# Mutations in an antibody Fv directed at a Flavobacterium T9SS protein

The target was a T9SS type A sorting domain-containing protein from Flavobacterium.

Target sequence: HPEYVGIIWNSFLSNDSFELENTISIYPNPTINNEVYVSTATELKSIVLYNINGQIIQEIKNPSKVNDVYKVSDLPKGFYLMQLATENASTTKKIIVN

Starting Fv, numbered sequentially along each chain: VH: QVQLQESGPGLVKPSETLSLTCTVSGGSITGDLVFWGWIRQPPGKGLEWIGSIDFGEPPRYNPSLKSRVTISVDTSKNQFSLKMNSMTAADTAVYYCAREDPKPSPSTGRIVGYAFHYWGQGTLVTVSS VL: QSALTQPPSVSGAPGQRVAISCTGSSAYIGPDNYVHWYQQLPRTAPKLLIYGNSNRPSGVPDRFSGSQSGTSASLVITGLQPEDEADYFCQSVDNNTGAYVFGTGTKVTVL

The predicted pose of the binder on its target:
Amino acid sequence: HPEYVGIIWNSFLSNDSFELENTISIYPNPTINNEVYVSTATELKSIVLYNINGQIIQEIKNPSKVNDVYKVSDLPKGFYLMQLATENASTTKKIIVN
Amino acid sequence: QVQLQESGPGLVKPSETLSLTCTVSGGSITGDLVFWGWIRQPPGKGLEWIGSIDFGEPPRYNPSLKSRVTISVDTSKNQFSLKMNSMTAADTAVYYCAREDPKPSPSTGRIVGYAFHYWGQGTLVTVSS
Amino acid sequence: QSALTQPPSVSGAPGQRVAISCTGSSAYIGPDNYVHWYQQLPRTAPKLLIYGNSNRPSGVPDRFSGSQSGTSASLVITGLQPEDEADYFCQSVDNNTGAYVFGTGTKVTVL
Repeated sequence: HPEYVGIIWNSFLSNDSFELENTISIYPNPTINNEVYVSTATELKSIVLYNINGQIIQEIKNPSKVNDVYKVSDLPKGFYLMQLATENASTTKKIIVN
Repeated sequence: QVQLQESGPGLVKPSETLSLTCTVSGGSITGDLVFWGWIRQPPGKGLEWIGSIDFGEPPRYNPSLKSRVTISVDTSKNQFSLKMNSMTAADTAVYYCAREDPKPSPSTGRIVGYAFHYWGQGTLVTVSS
Repeated sequence: QSALTQPPSVSGAPGQRVAISCTGSSAYIGPDNYVHWYQQLPRTAPKLLIYGNSNRPSGVPDRFSGSQSGTSASLVITGLQPEDEADYFCQSVDNNTGAYVFGTGTKVTVL
């Protein structure tokens, strides 16, 4: 998926991630119930969570949403980066699990 | 471009507390996804991570130093600080502040950890009576 | 003993190739760890040189390359230049504690 990967990389360096970011709401953050919800009308192609070491904790390809909400569960306590990608753009959010 | 500058005393007496401040310019201390860290280097020796912080969150500390280190953020001054208690001659070192950035792989776009991308110039702290 | 061991020094003539090893246990280097490298010129702050085992930040010449295999990482400098005379440090994360750990450092001397 070279085009997809190229888009993810460029989102750290471009305004496209700013526009995607504005369509997405993530809650609760921090969370104490080991889960977060991602609210967006946008169709995500992937959700990837990384710990601070760069290890992938979860990878959800072509995730399913219900009423414009994606559910991400089974999160251990800690700090994570959640990378959310569409066909054209990506954004990354800090997630805190208490 | 983000720039970091350490400030504080260059001389600390044994058993006293070191207090250093890092002033951030060209960017915000509340910048998204980054951490702000302290690293030290005794003269002629290697690098040792002291700890890192993101505002509003508990700091992470090197376990070997954790009992005597406090790192804090002052968002109104765009600064973060290091306090280290009970200084000894072994704590004589150049102290650096740095920003840690998440690094995506150019080929895969996946995060390959955090790296210290921006560094201050460093400030020598000597512990002597 | 340091968790990440590097040779204390390496040397080469201009134009030659030098390699610097960074060796640790599986807690520090392996498939679940990324290794970063820093260059420290005399009397200056360290500079990020290689991240994520093998990636160069913008502005780092392609004569610097990195790799990882097993519990060892390697930094290679080809076409050695006088300005490459510096100290080089690897860095990873201790999987047990989450602490950042720097290697012992290698002085590169250009003859």

All structures and binding effects were computed rather than measured.

## The CDR-H3 loop and its neighbours

The first mutant combined VH P104Q with VL Y34S. In the starting design, the proline lay against target W9 and the tyrosine against target G54. After these mutations, the binder was predicted to hold the target more tightly, and it became the reference on which subsequent mutants were built. The glutamine stayed against target W9, the serine only grazed target N53, and VH R110 traded its contacts with target I56 and E59 for a hydrogen bond to the G54 backbone. Removing the bulky ring may have allowed this rearrangement.

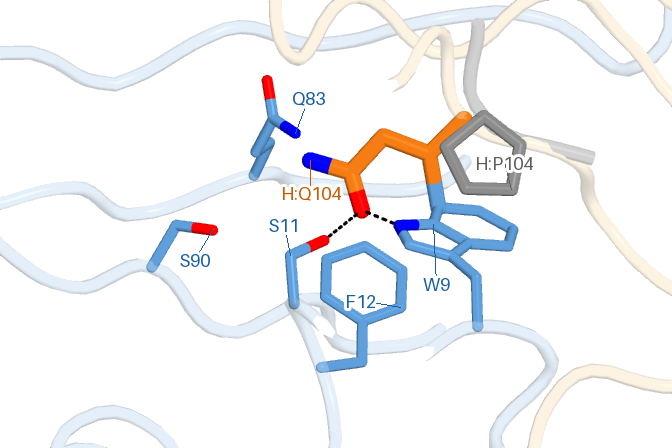
VH P104Q near target W9, F12 and Q83, with the old side chain gray, the new one orange and target residues blue. Dashes in these pictures mark polar contacts in a single prediction; the discussion ignores those that don't recur across predictions.

VH R60N and VH Y114F replaced two residues resting on target I52, the tyrosine also reaching target L81. The binder bearing them greatly underperformed the reference in the predictions. The pose shifted, and although the phenylalanine kept both contacts and added a backbone hydrogen bond with I52, the asparagine merely brushed target F79. Either mutation could have been responsible.

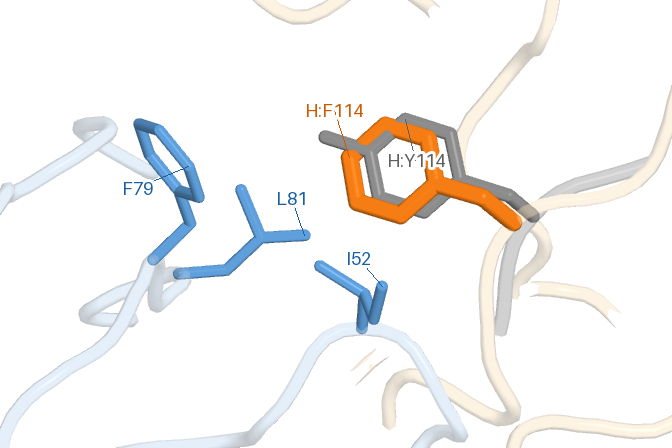
VH Y114F with target I52, F79 and L81.

VH D101R and VH P102G changed an aspartate without lasting target contact and a proline that lightly touched target L81. Together they made predicted binding far worse, and no reliable pose emerged. Reversing a charge while exchanging rigid proline for flexible glycine may have disrupted the shape of CDR-H3.

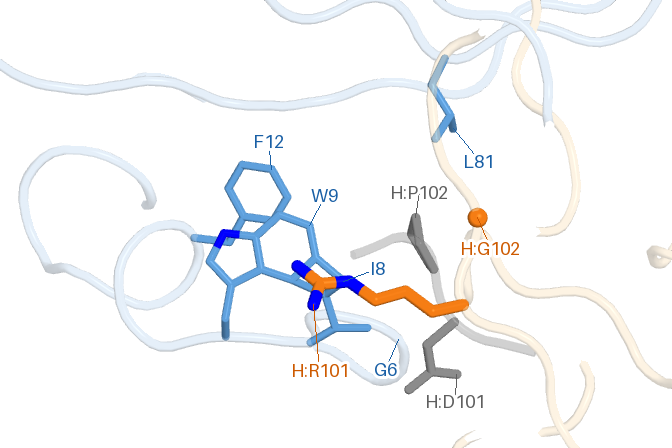
VH D101R and P102G laid onto the reference pose, near target I8, W9 and L81.

The next mutant carried VH S28N, VH D101N and VL N95L. Of the original residues, only VL N95 reached the target, skimming N53 and Q55. The combination made for a worse predicted binder. The leucine settled against target Q55 and both VH positions remained free of stable contacts, but the pose moved and VH R110 lost its bond to target G54. The added packing apparently did not compensate.

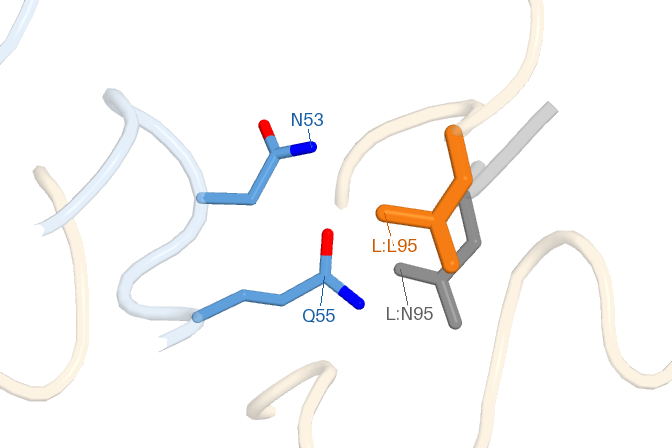
VL N95L beside target N53 and Q55.

VH Y114F was then combined with VH G27L and VL D32E. The tyrosine had covered target I52 and L81, the aspartate had lain against target Q55, and the glycine had no regular partner. This mutant was expected to bind more weakly than the reference. In a shifted pose, the phenylalanine added target F79 and a backbone bond with I52, while the glutamate made a backbone hydrogen bond to target N53. VH R110 again lost its bond to target G54, which may have offset these gains.

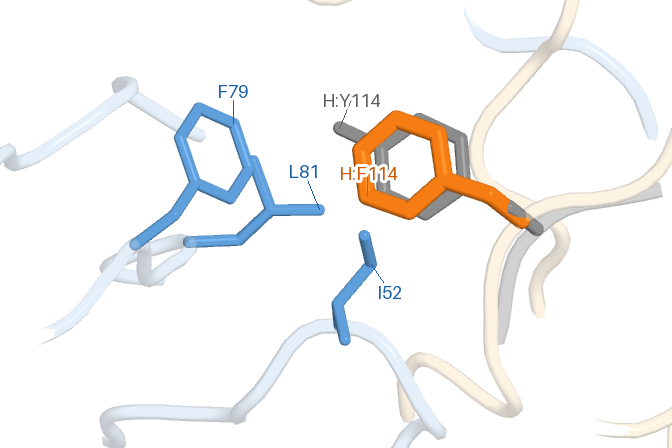
VH Y114F among target I52, F79 and L81.

VH P102Q, K103T and G113R all fell within CDR-H3. The proline had grazed target L81, the glycine had skirted target I52, N53 and G54, and the lysine had made no persistent contact. After these mutations, the modelled hold on the target was far looser, and the binder could not be placed reliably. Plausibly the loop needed its proline, or arginine did not fit the space left by glycine.

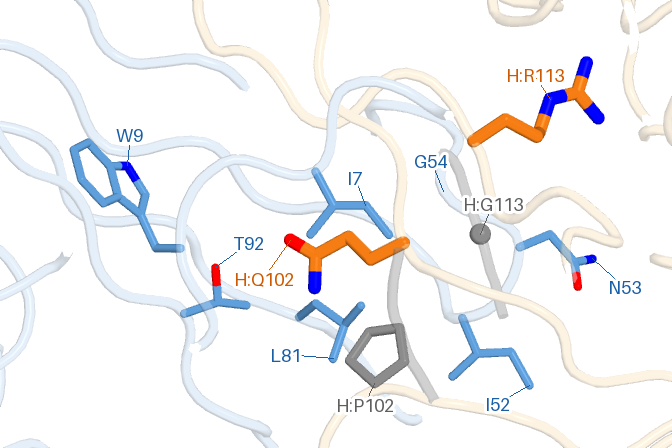
VH P102Q and G113R with target W9, I52, N53, G54 and L81.

VH F35P, D101N and P102K removed a ring lying on target I52 and F79, a noncontacting aspartate, and the proline beside target L81. In the computation, this binder fell far short of the reference. Without a dependable pose, contacts could not explain the result, although losing aromatic packing and bringing a charge toward a leucine could both be costly.

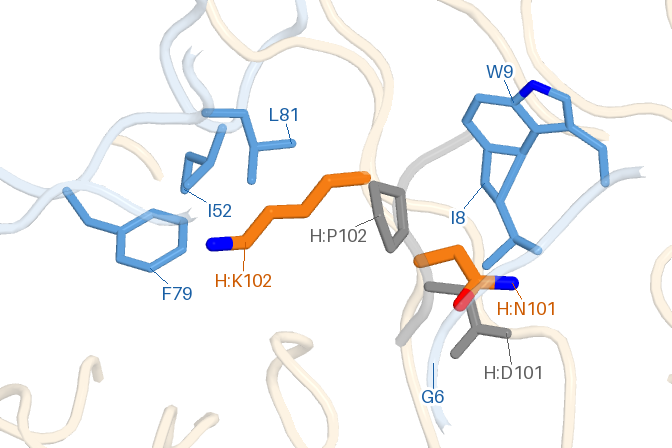
VH P102K and D101N laid onto the reference pose, near target W9, I52, F79 and L81.

## Around target I52, F79 and L81

VH R60S and VH P102I replaced the arginine on target I52 and the proline at the edge of target L81. The pair made the binder's predicted binding worse. Isoleucine packed against L81, but serine made no stable contact, and VH L33 lost its packing on target K93 and K94. The penalty was smaller than in the other VH P102 mutants, perhaps because a nonpolar residue suited the site, although the accompanying mutations differed.

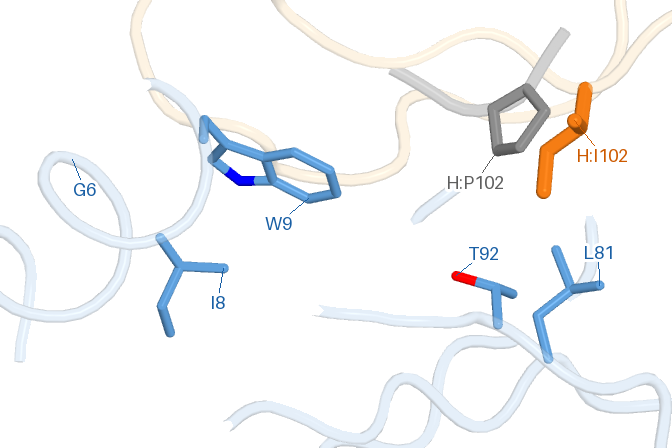
VH P102I near target W9, L81 and T92.

VH Q104P restored the original proline where glutamine touched target W9, and VL D32G removed the side chain beside target Q55. This made for a far worse predicted binder, with no trustworthy pose. Because the starting design had accommodated that proline, the glycine was the likelier cause, though it was not tested alone.

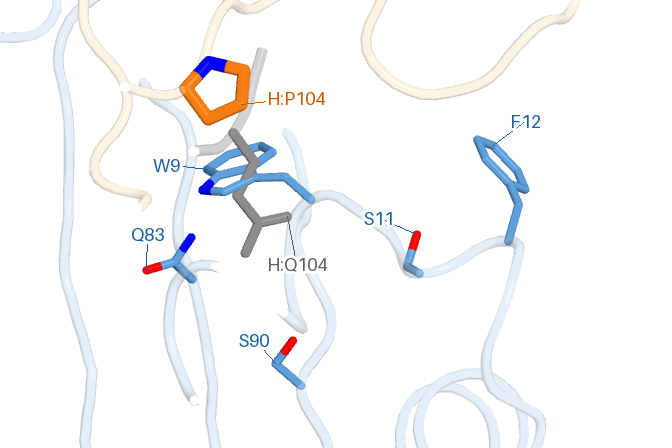
VH Q104P near target W9, F12 and Q83.

VH R60L alone changed the arginine resting on target I52. The mutant was expected to bind more weakly than the reference. Leucine found no lasting partner, and VL D32 lost its packing on target Q55. In this setting, the reach of arginine seemed more useful than the hydrophobicity of leucine.

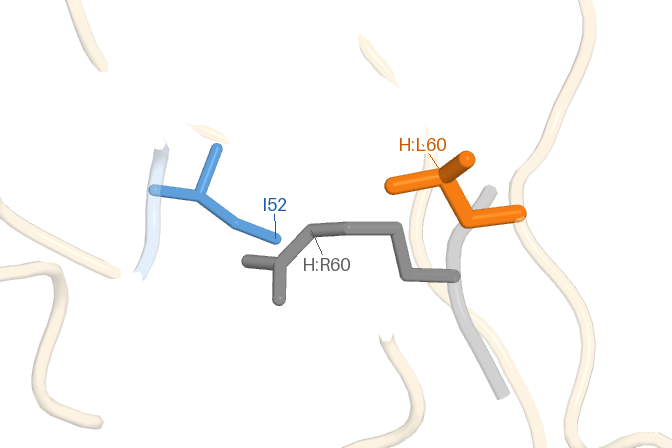
VH R60L and target I52.

VH Y114S and VL G98H replaced the ring spanning target I52 and L81 and a glycine that just reached I52. After these mutations, the binder was predicted to hold on far more loosely. Serine formed a backbone hydrogen bond with target I52 but supplied none of the former packing, and histidine made no stable contact. The backbone bond probably could not substitute for a ring covering two hydrophobic side chains.

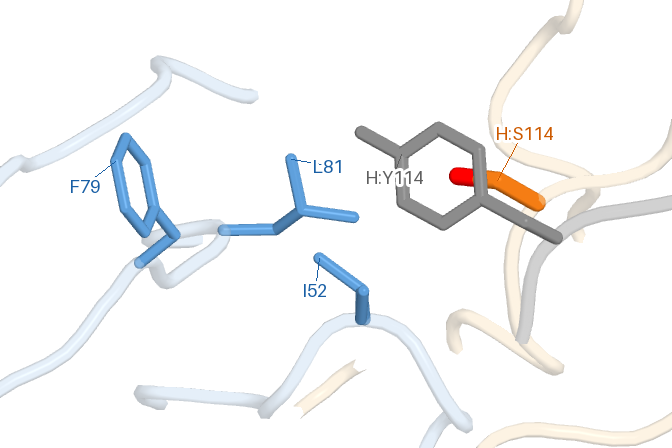
VH Y114S with target I52, F79 and L81.

VH R60L reappeared alongside VH F35L and VH K103M. The arginine and phenylalanine had shared target I52, the latter also touching target F79, while the lysine had no steady partner. This binder underperformed the reference in the model. The pose shifted, VH L35 kept only F79, and neither of the other new residues engaged the target. Since VH R60L was unfavourable alone, the cost of the other mutations remained uncertain.

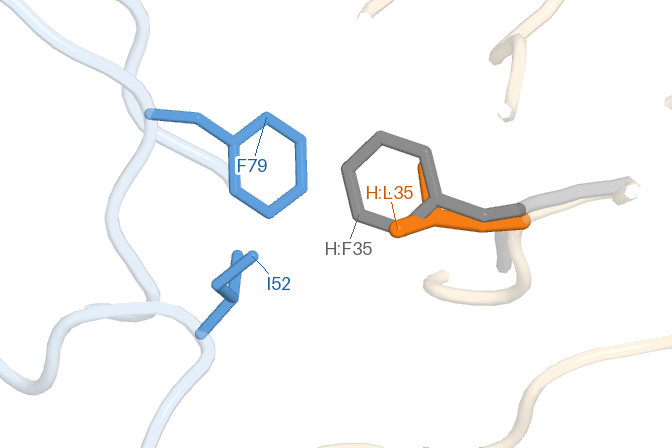
VH F35L beside target I52 and F79.

## The target K94 strand and the N53–Q55 loop

VH G31D and VL G98D replaced two glycines, the first without regular target contact and the second grazing target I52. They improved predicted binding, and this mutant became the reference. Neither aspartate contacted the target consistently, suggesting an indirect effect. VH V34 gained a backbone hydrogen bond to target K94, VH F35 packed against that lysine, and VH D54 met target F79. VH D32 also no longer lay near the like charge of target E21.

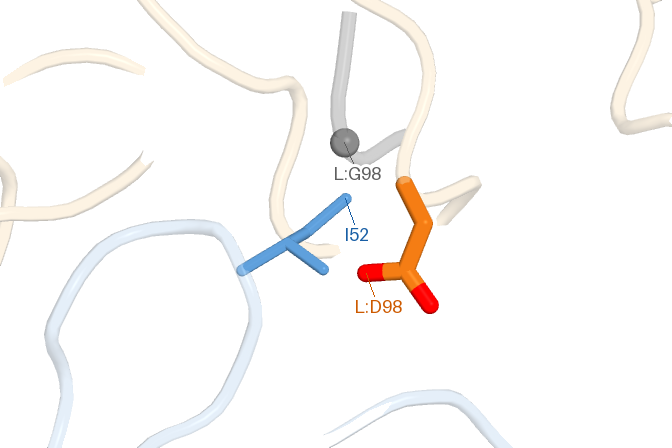
VL G98D and target I52.

VH P58Y changed a CDR-H2 proline that only brushed target F79. It made for a better predicted binder and was carried into the reference. The tyrosine lay across target P30, F79 and I96, while VH D54 and E57 gave up packing in that area. The gain belonged to this single mutation, probably because a broad ring covered the nonpolar patch better than proline and its acidic neighbours had.

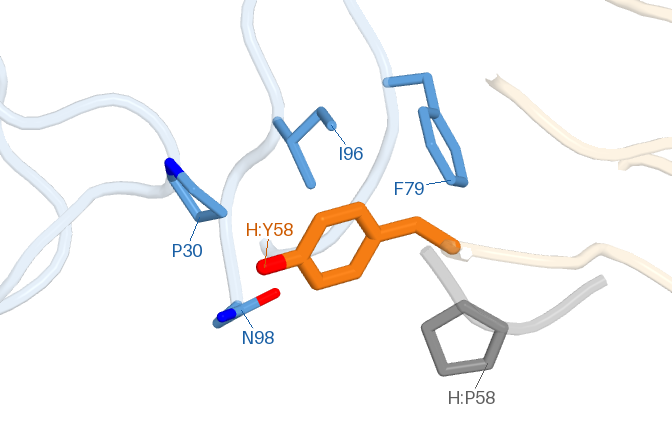
VH P58Y with target P30, F79, I96 and N98.

VH L33E replaced a leucine lying along target T92 and K93. The mutant was expected to bind about as tightly as the reference, which was retained. Glutamate lost that packing and approached the like charge of target E21, and VH R110 lost its bond to target G54. New contact between VH I111 and target T92 may have compensated, but the contacts did not fully explain the tolerance.

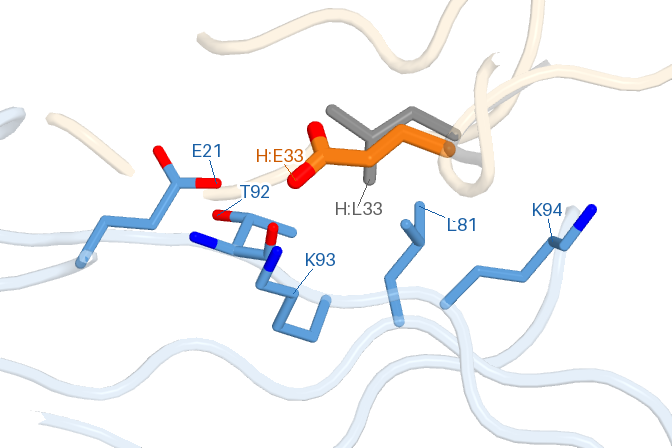
VH L33E near target E21, T92, K93 and K94.

VH R60N was combined with VH V112N and VL N33T. By now the arginine rested on target F79, while the valine skimmed target N53 and G54 and VL N33 hydrogen-bonded to target Q55. After these mutations, the predicted hold was tighter, and all three were kept. VH N60 maintained the F79 contact, VH N112 grazed G54, and VL T33 packed on N53 and Q55, with VL N95 now bonding to Q55. A shorter residue at VH 60 may have become acceptable once its partner was F79 rather than I52, but no single mutation could be credited.

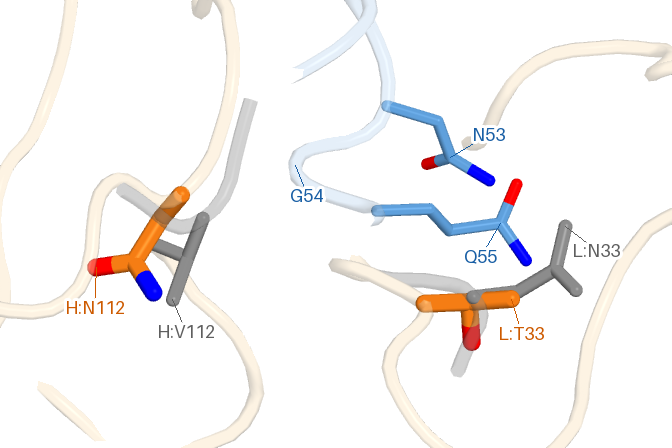
VL N33T and VH V112N beside target N53, G54 and Q55.

## The interface as a whole

That mutant was the best design overall, with a confidently modelled interface and far better predicted binding than the start. It carried VH G31D, P58Y, R60N, P104Q and V112N, together with VL N33T, Y34S and G98D.

Final sequence: VH: QVQLQESGPGLVKPSETLSLTCTVSGGSITDDLVFWGWIRQPPGKGLEWIGSIDFGEYPNYNPSLKSRVTISVDTSKNQFSLKMNSMTAADTAVYYCAREDPKQSPSTGRINGYAFHYWGQGTLVTVSS VL: QSALTQPPSVSGAPGQRVAISCTGSSAYIGPDTSVHWYQQLPRTAPKLLIYGNSNRPSGVPDRFSGSQSGTSASLVITGLQPEDEADYFCQSVDNNTDAYVFGTGTKVTVL

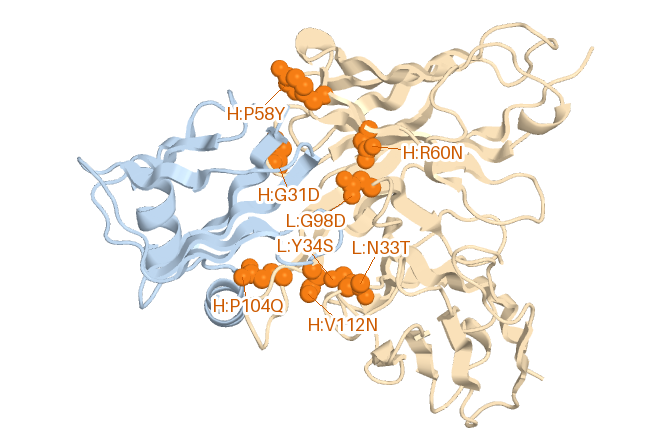
The final complex, with the target pale blue, the binder pale orange and side chains differing from the start as orange spheres.

The predictions favoured aromatic cover of the target's hydrophobic surface: VH Y58 on P30, F79 and I96, VH F35 on F79 and K94, and VH Y114 on I52 and L81. VH R110 and I111 packed on target Y50, and VH D54 formed a salt bridge with target K94, although these positions were never varied. Along target N53 to Q55, the favoured design used small polar residues at VL 32, 33, 34 and 95.

The predictions argued against replacing VH P102, F35 or Y114, changing VH D101 or VL D32, or enlarging VH G113, although all this evidence came from combined mutations. VH 33 tolerated glutamate, whereas VH 60 depended on context, with arginine preferred while it rested on target I52.